Q: What is the target, and where does the binder sit?

A: It is a bacterial DUF5655 domain-containing protein. The site spans several strands and nearby loops, mixing hydrophobic and charged residues. Every structure and outcome here is computed, not measured.

Q: The target sequence is: MGNHVEIETFIDQWPESSNGCQAVFSRLYDFLKRLSGTRIEFHARPGITYSLRGVPQNDSHYPLFVMIDVIDDQPRWLSVCFYEQLVNDAEGRGDTVPGGLLGEDGLCFDVESEDEELIHYLMQLIAEACEAVGE

The starting nanobody is: EVQLVESGGGLVQPGGSLRLSCVGSGRLSSFRYLGWYRQAPGQEPEFLARITSRGNTNYADSVKGRFTISRDLAKSTVYLQMDYLKPEDTAVYYCNALRISDGIRAWGQGTQVTVSS

Structure prediction before any mutation:
């Protein structure tokens, strides 16, 4: 409820682009909305990043379970990051960023197009992270 | 905090090459993206190239095929190899590091590149 109007406005005002990242962002946002026991936060830093975050409703060691960032404006593209401990990247598709997620090791994925296989893989990891952060 | 210092700029004739270097005062490994931008007088900054911690690269169409970004994380250094330079490449070139989790973006002071006959 809180940030949803802001996020929907952000999606509606997305600069014209042929890479399909607006659609991917919208799909991931819709997926986050369906997860139970979570909240969604949106942190806009115009010209730098626009951070969509899946946050556990209850106290957790981790302040978020997924961070879906829009990078730049011309063109926009997506960075999807997890705390490394919350997911199992069994196919080794992520990129480890030591200390790069609020001081802890991050596991990050770049999304630059409507890659259906990658999107489905990320949705599986998001659901896994959401469950793990609740434990 | 990390400070970035560019070098390697200068005057070059059209069709020439330059290699820019950008040295960080500390570790660059926690920065998800390292990149190069340029700015001509009276213009907005223009994205040129970026490289991720995995080594994936992306380029602006205006420089694709002519510019190559690379890095040496052990030396905290990012490079931009610029070939087939044109007068329209004249600008101040800035390196940039972005840590997306907290939005920390470090910029260098810039190095002038002038392409003129």
């Amino acid at each position: 409820m809180g940030n949803h109007v802001e996020i929907e406005t952000f999606i509606d005002q997305w600069p014209e682009s042929s890479n399909g990242c607006q659609a991917v962002f919208s799909r991931l946002y819709d997926f986050l909305k369906r997860l139970s026991g979570t909240r969604i936060e949106f942190h806009a830093r115009p010209g730098i990043t626009y951070s969509l975050r899946g946050v556990p409703q209850n106290d957790s060691h981790y302040p978020l379970f997924v961070m879906i960032d829009v990078i730049d404006d011309q063109p926009r593209w997506l960075s999807v990051c997890f705390y490394e401990q919350l997911v199992n990247d069994a196919e080794g598709r992520g990129d480890t960023v030591p200390g790069g997620l609020l001081g802890e090791d991050g596991l990050c994925f770049d999304v630059e197009s409507e890659d259906e296989e990658l999107i489905h893989y990320l949705m599986q990891l998001i659901a896994e992270a959401c469950e793990a952060v609740g434990e | 905090e990390v400070q970035l210092v560019e070098s390697g700029g200068g005057l070059v004739q059209p069709g020439g090459s330059l290699r820019l270097s950008c040295v960080g005062s500390g570790r660059l490994s926690s920065f998800r993206y390292l990149g190069w931008y340029r700015q001509a007088p009276g213009q907005e900054p223009e994205f040129l190239a970026r490289i991720t911690s995995r080594g994936n690269t992306n380029y602006a169409d205006s420089v694709k095929g002519r510019f190559t970004i690379s890095r040496d994380l052990a030396k905290s250094t990012v490079y931009l190899q610029m070939d087939y330079l044109k007068p329209e490449d004249t600008a101040v070139y800035y390196c940039n590091a972005l840590r997306i989790s907290d939005g920390i973006r470090a910029w260098g002071q810039g190095t002038q590149v002038t392409v003129s006959s």

Numbering is sequential along each chain. What does the binder replacement S30V do?

A: In CDR1, S30 only grazes the target's V97 to G100 stretch. Predicted affinity increases, making this mutant the incumbent, the design that subsequent replacements build on. Valine also touches lightly, so local contacts hardly explain the gain, though the binder's D102 backbone adds a hydrogen bond to target R45.

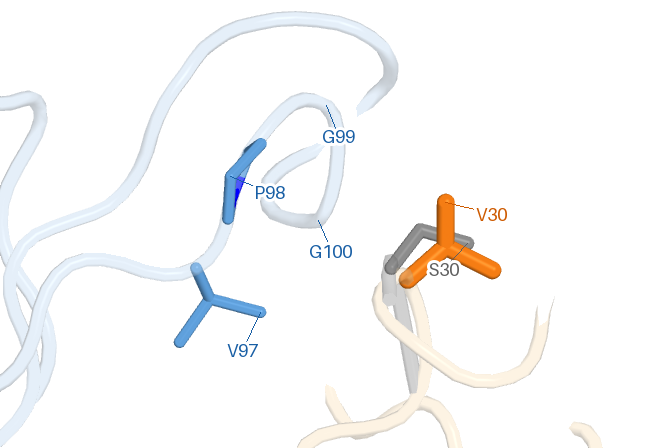
S30V beside target V97 to G100, with the old side chain gray, the new one orange and target residues blue. Dashes in these pictures mark polar contacts in a single prediction; some don't hold up in repeat predictions, and the text doesn't count them.

Q: What about S53T in CDR2?

A: S53 brushes target D95, T96 and V97. The mutant scores level with the incumbent, so serine stays. Threonine packs against V97 and hydrogen-bonds to the T96 backbone, without evident benefit.

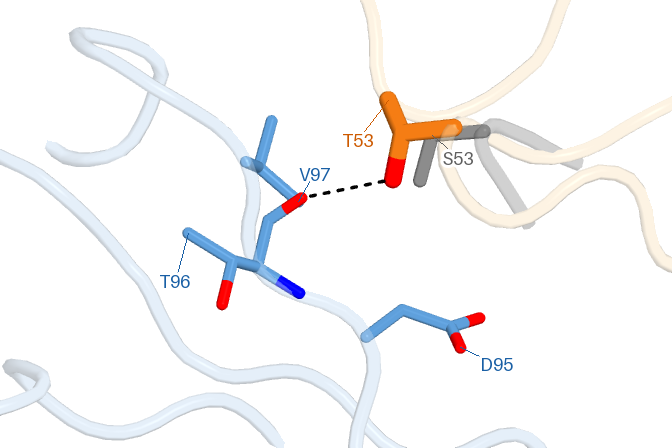
S53T with target D95, T96 and V97.

Q: And G103I in CDR3?

A: G103 makes faint contact with target R45, I48 and T49. Predicted affinity decreases. Isoleucine rests against R45 and I48, but binder R54, S101 and D102 lose hydrogen bonds, suggesting that the added bulk shifts the fit.

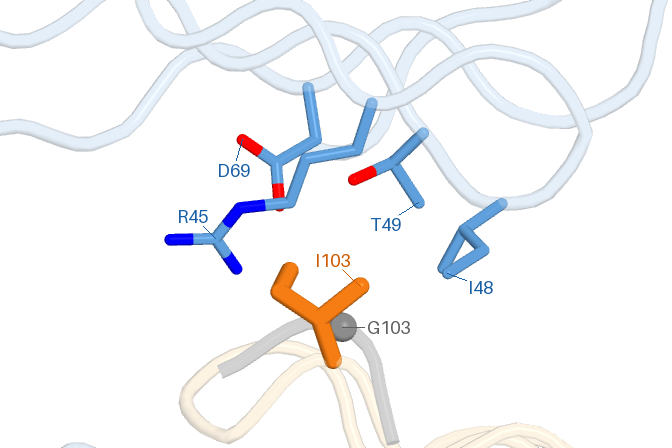
G103I near target R45, I48, T49 and D69.

Q: How does Y33K fare?

A: This CDR1 tyrosine lies against target I71 and W77 and hydrogen-bonds to S79 and D110. The mutant scores far below the incumbent and cannot be placed reliably. A flexible lysine probably cannot replace both the ring's packing and the hydroxyl's bonds.

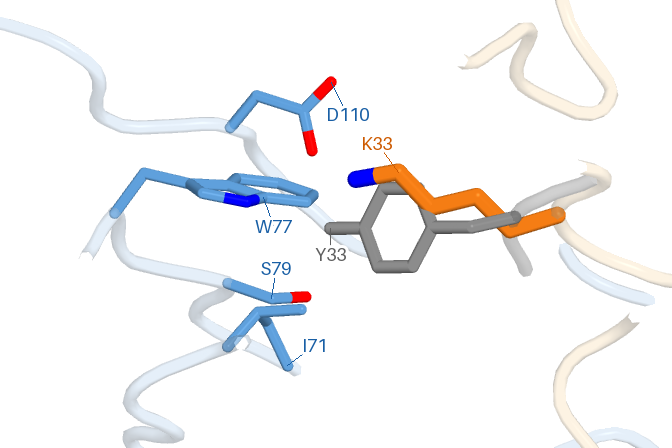
Y33K, laid onto the earlier pose, with target I71, W77, S79 and D110.

Q: What happens with R50S and L98F together?

A: R50, in CDR2, leans on target W77 and forms a salt bridge with E112; L98, in CDR3, meets target T49 and I71. Predicted affinity decreases sharply, and the pose is uncertain. Losing the salt bridge may matter, but either replacement could contribute.

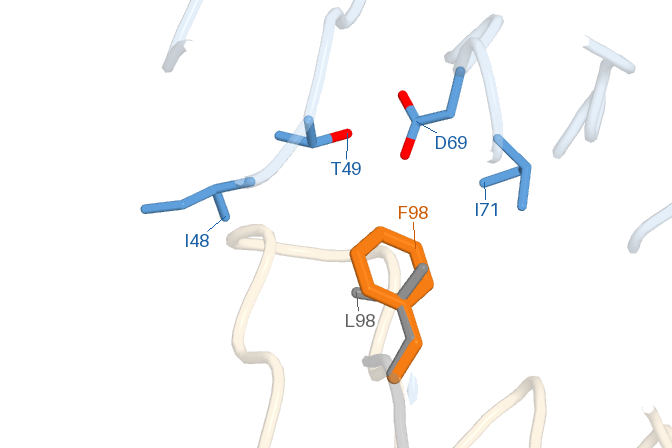
L98F among target I48, T49, D69 and I71.

Q: And R50F with G103F?

A: R50 has those same partners, while G103 skims target R45, I48 and T49. This mutant falls far below the incumbent, without a dependable pose. Phenylalanine cannot form the salt bridge and may crowd position 103, though the effects are not separated.

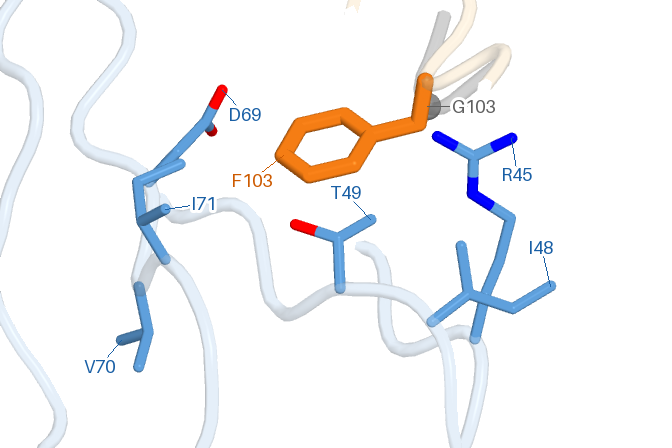
G103F near target R45, I48, T49 and D69 to I71.

Q: What does S101I do in CDR3?

A: S101 contacts target L101 and L102, hydrogen-bonds to the G100 backbone, and bonds to target R53 through its own backbone. Predicted affinity is essentially unchanged, and serine stays. Isoleucine keeps the R53 bond and adds packing on target M67, perhaps offsetting the lost G100 bond.

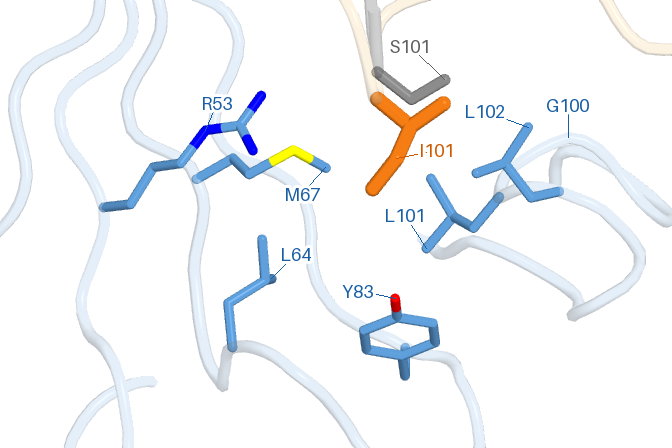
S101I with target R53, M67, G100, L101 and L102.

Q: How about R105Y?

A: This CDR3 arginine forms a salt bridge with target D72. The mutant scores below the incumbent. Its placement is unreliable, but neutral tyrosine presumably forfeits a useful charge attraction.

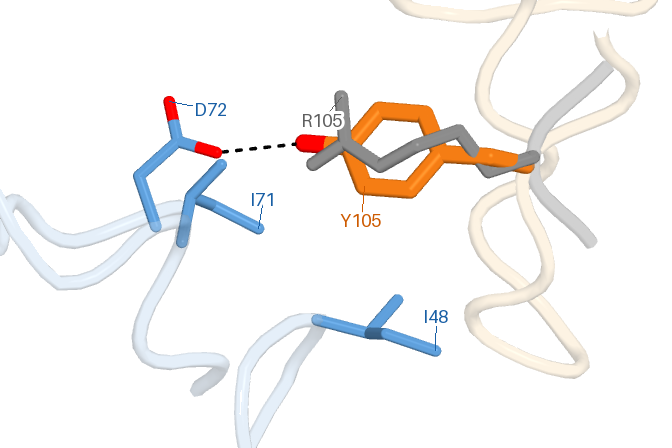
R105Y beside target I48, I71 and D72.

Q: And R32S in CDR1?

A: R32 packs against target D95 and C108 and pairs its charge with D95 and D110. Predicted affinity decreases steeply, leaving no trustworthy pose. Short, uncharged serine is unlikely to bridge those carboxylates.

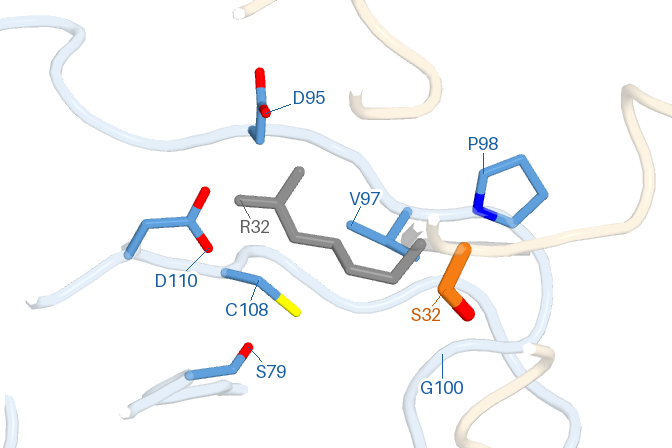
R32S with target D95, V97, C108 and D110.

Q: What comes of R99L?

A: R99, in CDR3, scarcely reaches target G100. The mutant scores above the incumbent and takes its place. Leucine packs against G100, and a nonpolar side chain may suit that loop better. Elsewhere, binder Y33 gains packing on target D110, binder T52 bonds to target D95, and the backbone bond to target R45 passes from binder D102 to I100.

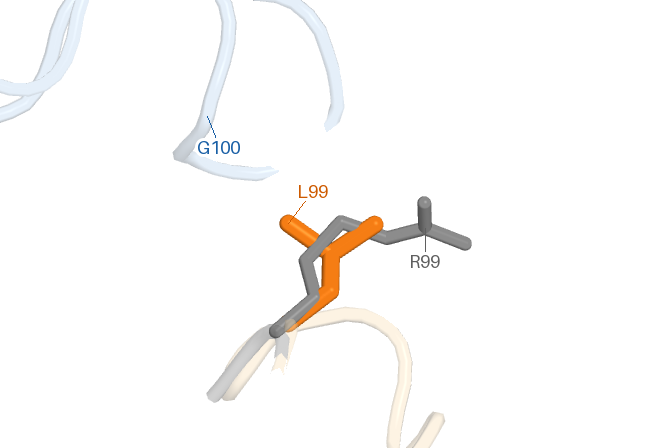
R99L next to target G100.

Q: What about L98H combined with R105Y?

A: L98 sits against target T49 and I71, while R105 now touches target I48 as well as D72. There is a large decrease in predicted affinity. Histidine merely grazes I71, and tyrosine keeps I48 without the salt bridge. Both losses plausibly count, despite new bonds from binder Y37 and R50 to target D73.

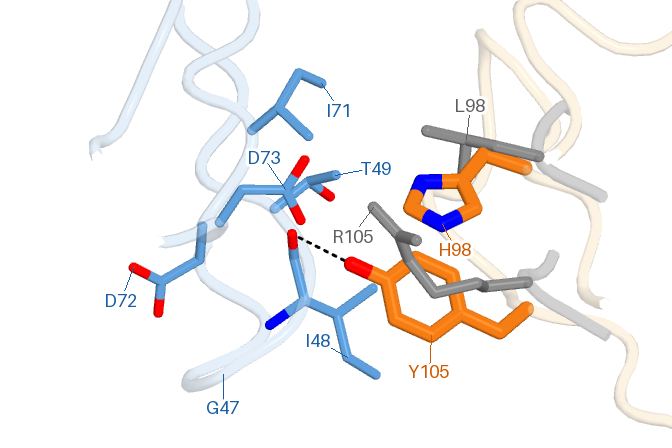
R105Y and L98H near target I48, T49, I71, D72 and D73.

Q: And L98F alone?

A: Leucine again starts against target T49 and I71. The mutant scores below the incumbent. Phenylalanine keeps both and reaches target I48, but binder I100 loses its bond to target R45. The larger ring may nudge CDR3 out of position.

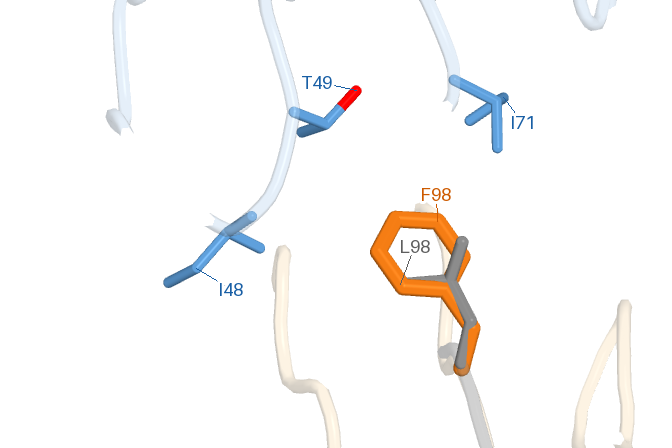
L98F with target I48, T49 and I71.

Q: How do R54G and N58V fare together?

A: In CDR2, R54 lies against target D95 and hydrogen-bonds to the G94 backbone, while N58 bonds to target E112. Predicted affinity increases greatly, and both replacements enter the incumbent. Yet glycine only brushes target D95 and T96, and valine hardly touches E112, so contacts do not explain the gain. Glycine might relax the loop, but neither replacement can be credited alone.

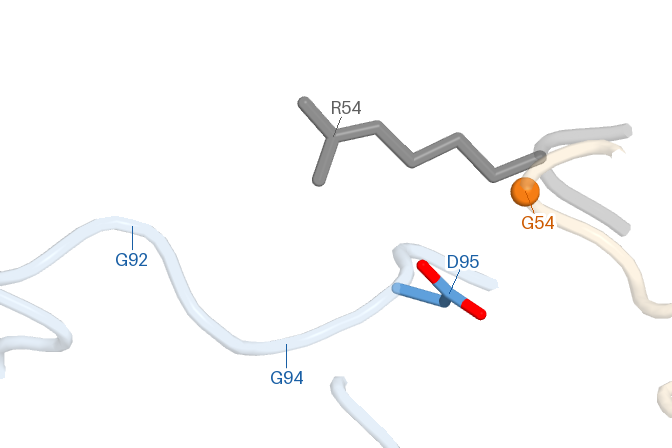
R54G beside target G92, G94 and D95.

Q: What does G54L then do?

A: G54 has just that light contact with target D95 and T96. Predicted affinity decreases, so glycine stays. Leucine packs against D95, but binder V30 and Y33 lose packing on target G99 and I71, respectively. A large side chain here may disturb how CDR1 sits.

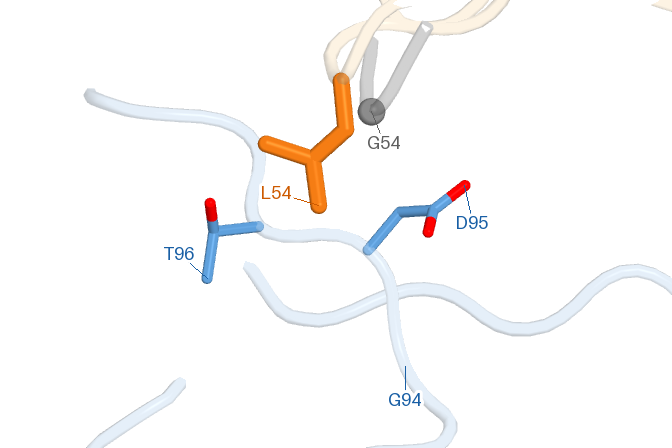
G54L near target G94, D95 and T96.

Q: And T52N?

A: T52, in CDR2, hydrogen-bonds to target D95. Scoring above the incumbent, this mutant succeeds it. Asparagine bonds to target D110 instead, possibly a better match for its longer reach. Binder I100 also regains its backbone bond to target R45, while binder N56 loses a bond to D95.

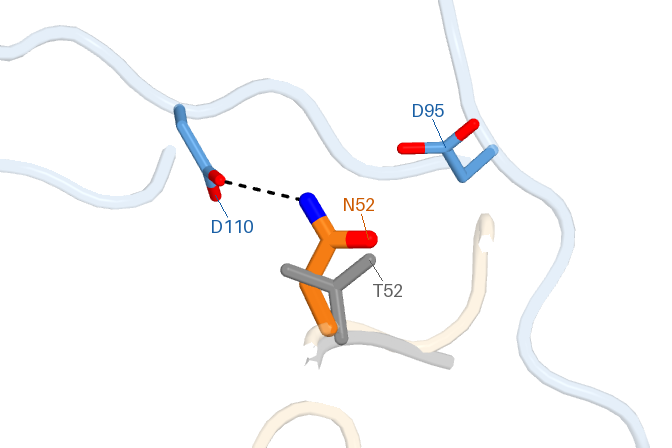
T52N with target D95 and D110.

Q: What about L99G with G103L?

A: L99 rests on target G100, and G103 lightly touches target R45 and I48. Predicted affinity decreases. G99 holds no stable contact, L103 only skims target R45 and G100, and binder I100 loses its R45 bond. Lost packing at 99, added bulk at 103, or both could be responsible.

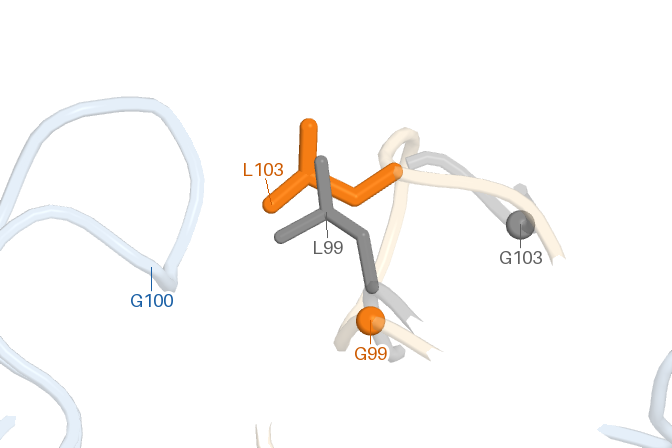
G103L and L99G near target G100, with the old binder laid onto the new pose.

Q: Which design is best overall?

A: The one carrying S30V, T52N, R54G, N58V and R99L. It scores far above the start, with a confidently predicted interface.

Its sequence is: EVQLVESGGGLVQPGGSLRLSCVGSGRLSVFRYLGWYRQAPGQEPEFLARINSGGNTVYADSVKGRFTISRDLAKSTVYLQMDYLKPEDTAVYYCNALLISDGIRAWGQGTQVTVSS

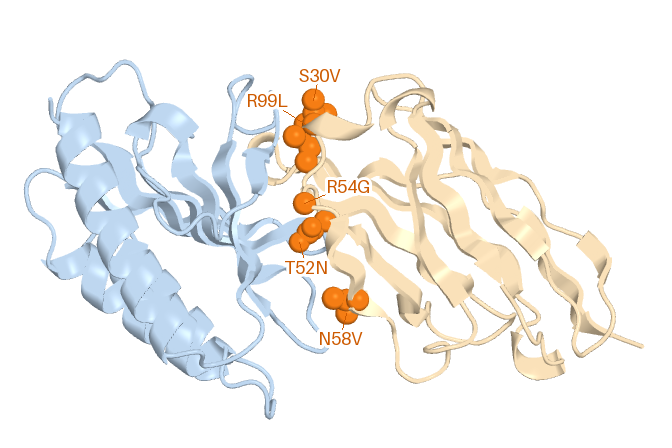
The final complex, target pale blue and binder pale orange, with side chains that differ from the start as orange spheres.

Q: So what does this target want from a binder?

A: The predictions favor arginines at binder positions 32, 50 and 105, facing the target's D95/D110 pair, E112 and D72, respectively, although the evidence for R50 comes only from double mutants. They also favor tyrosine at 33, combining ring packing with hydrogen bonds, and asparagine at 52, reaching target D110.

In CDR3, leucines suit 98 and 99, while I100 and S101 supply packing around target M67 and backbone bonds to target R45 and R53. Position 101 also tolerates isoleucine. Valine is preferred at 30, as is glycine at 54 paired with valine at 58.

The predictions discourage removing those arginines or the tyrosine, putting a ring at 98, and adding bulk at 54 or 103, where extra local packing comes with lost contacts elsewhere.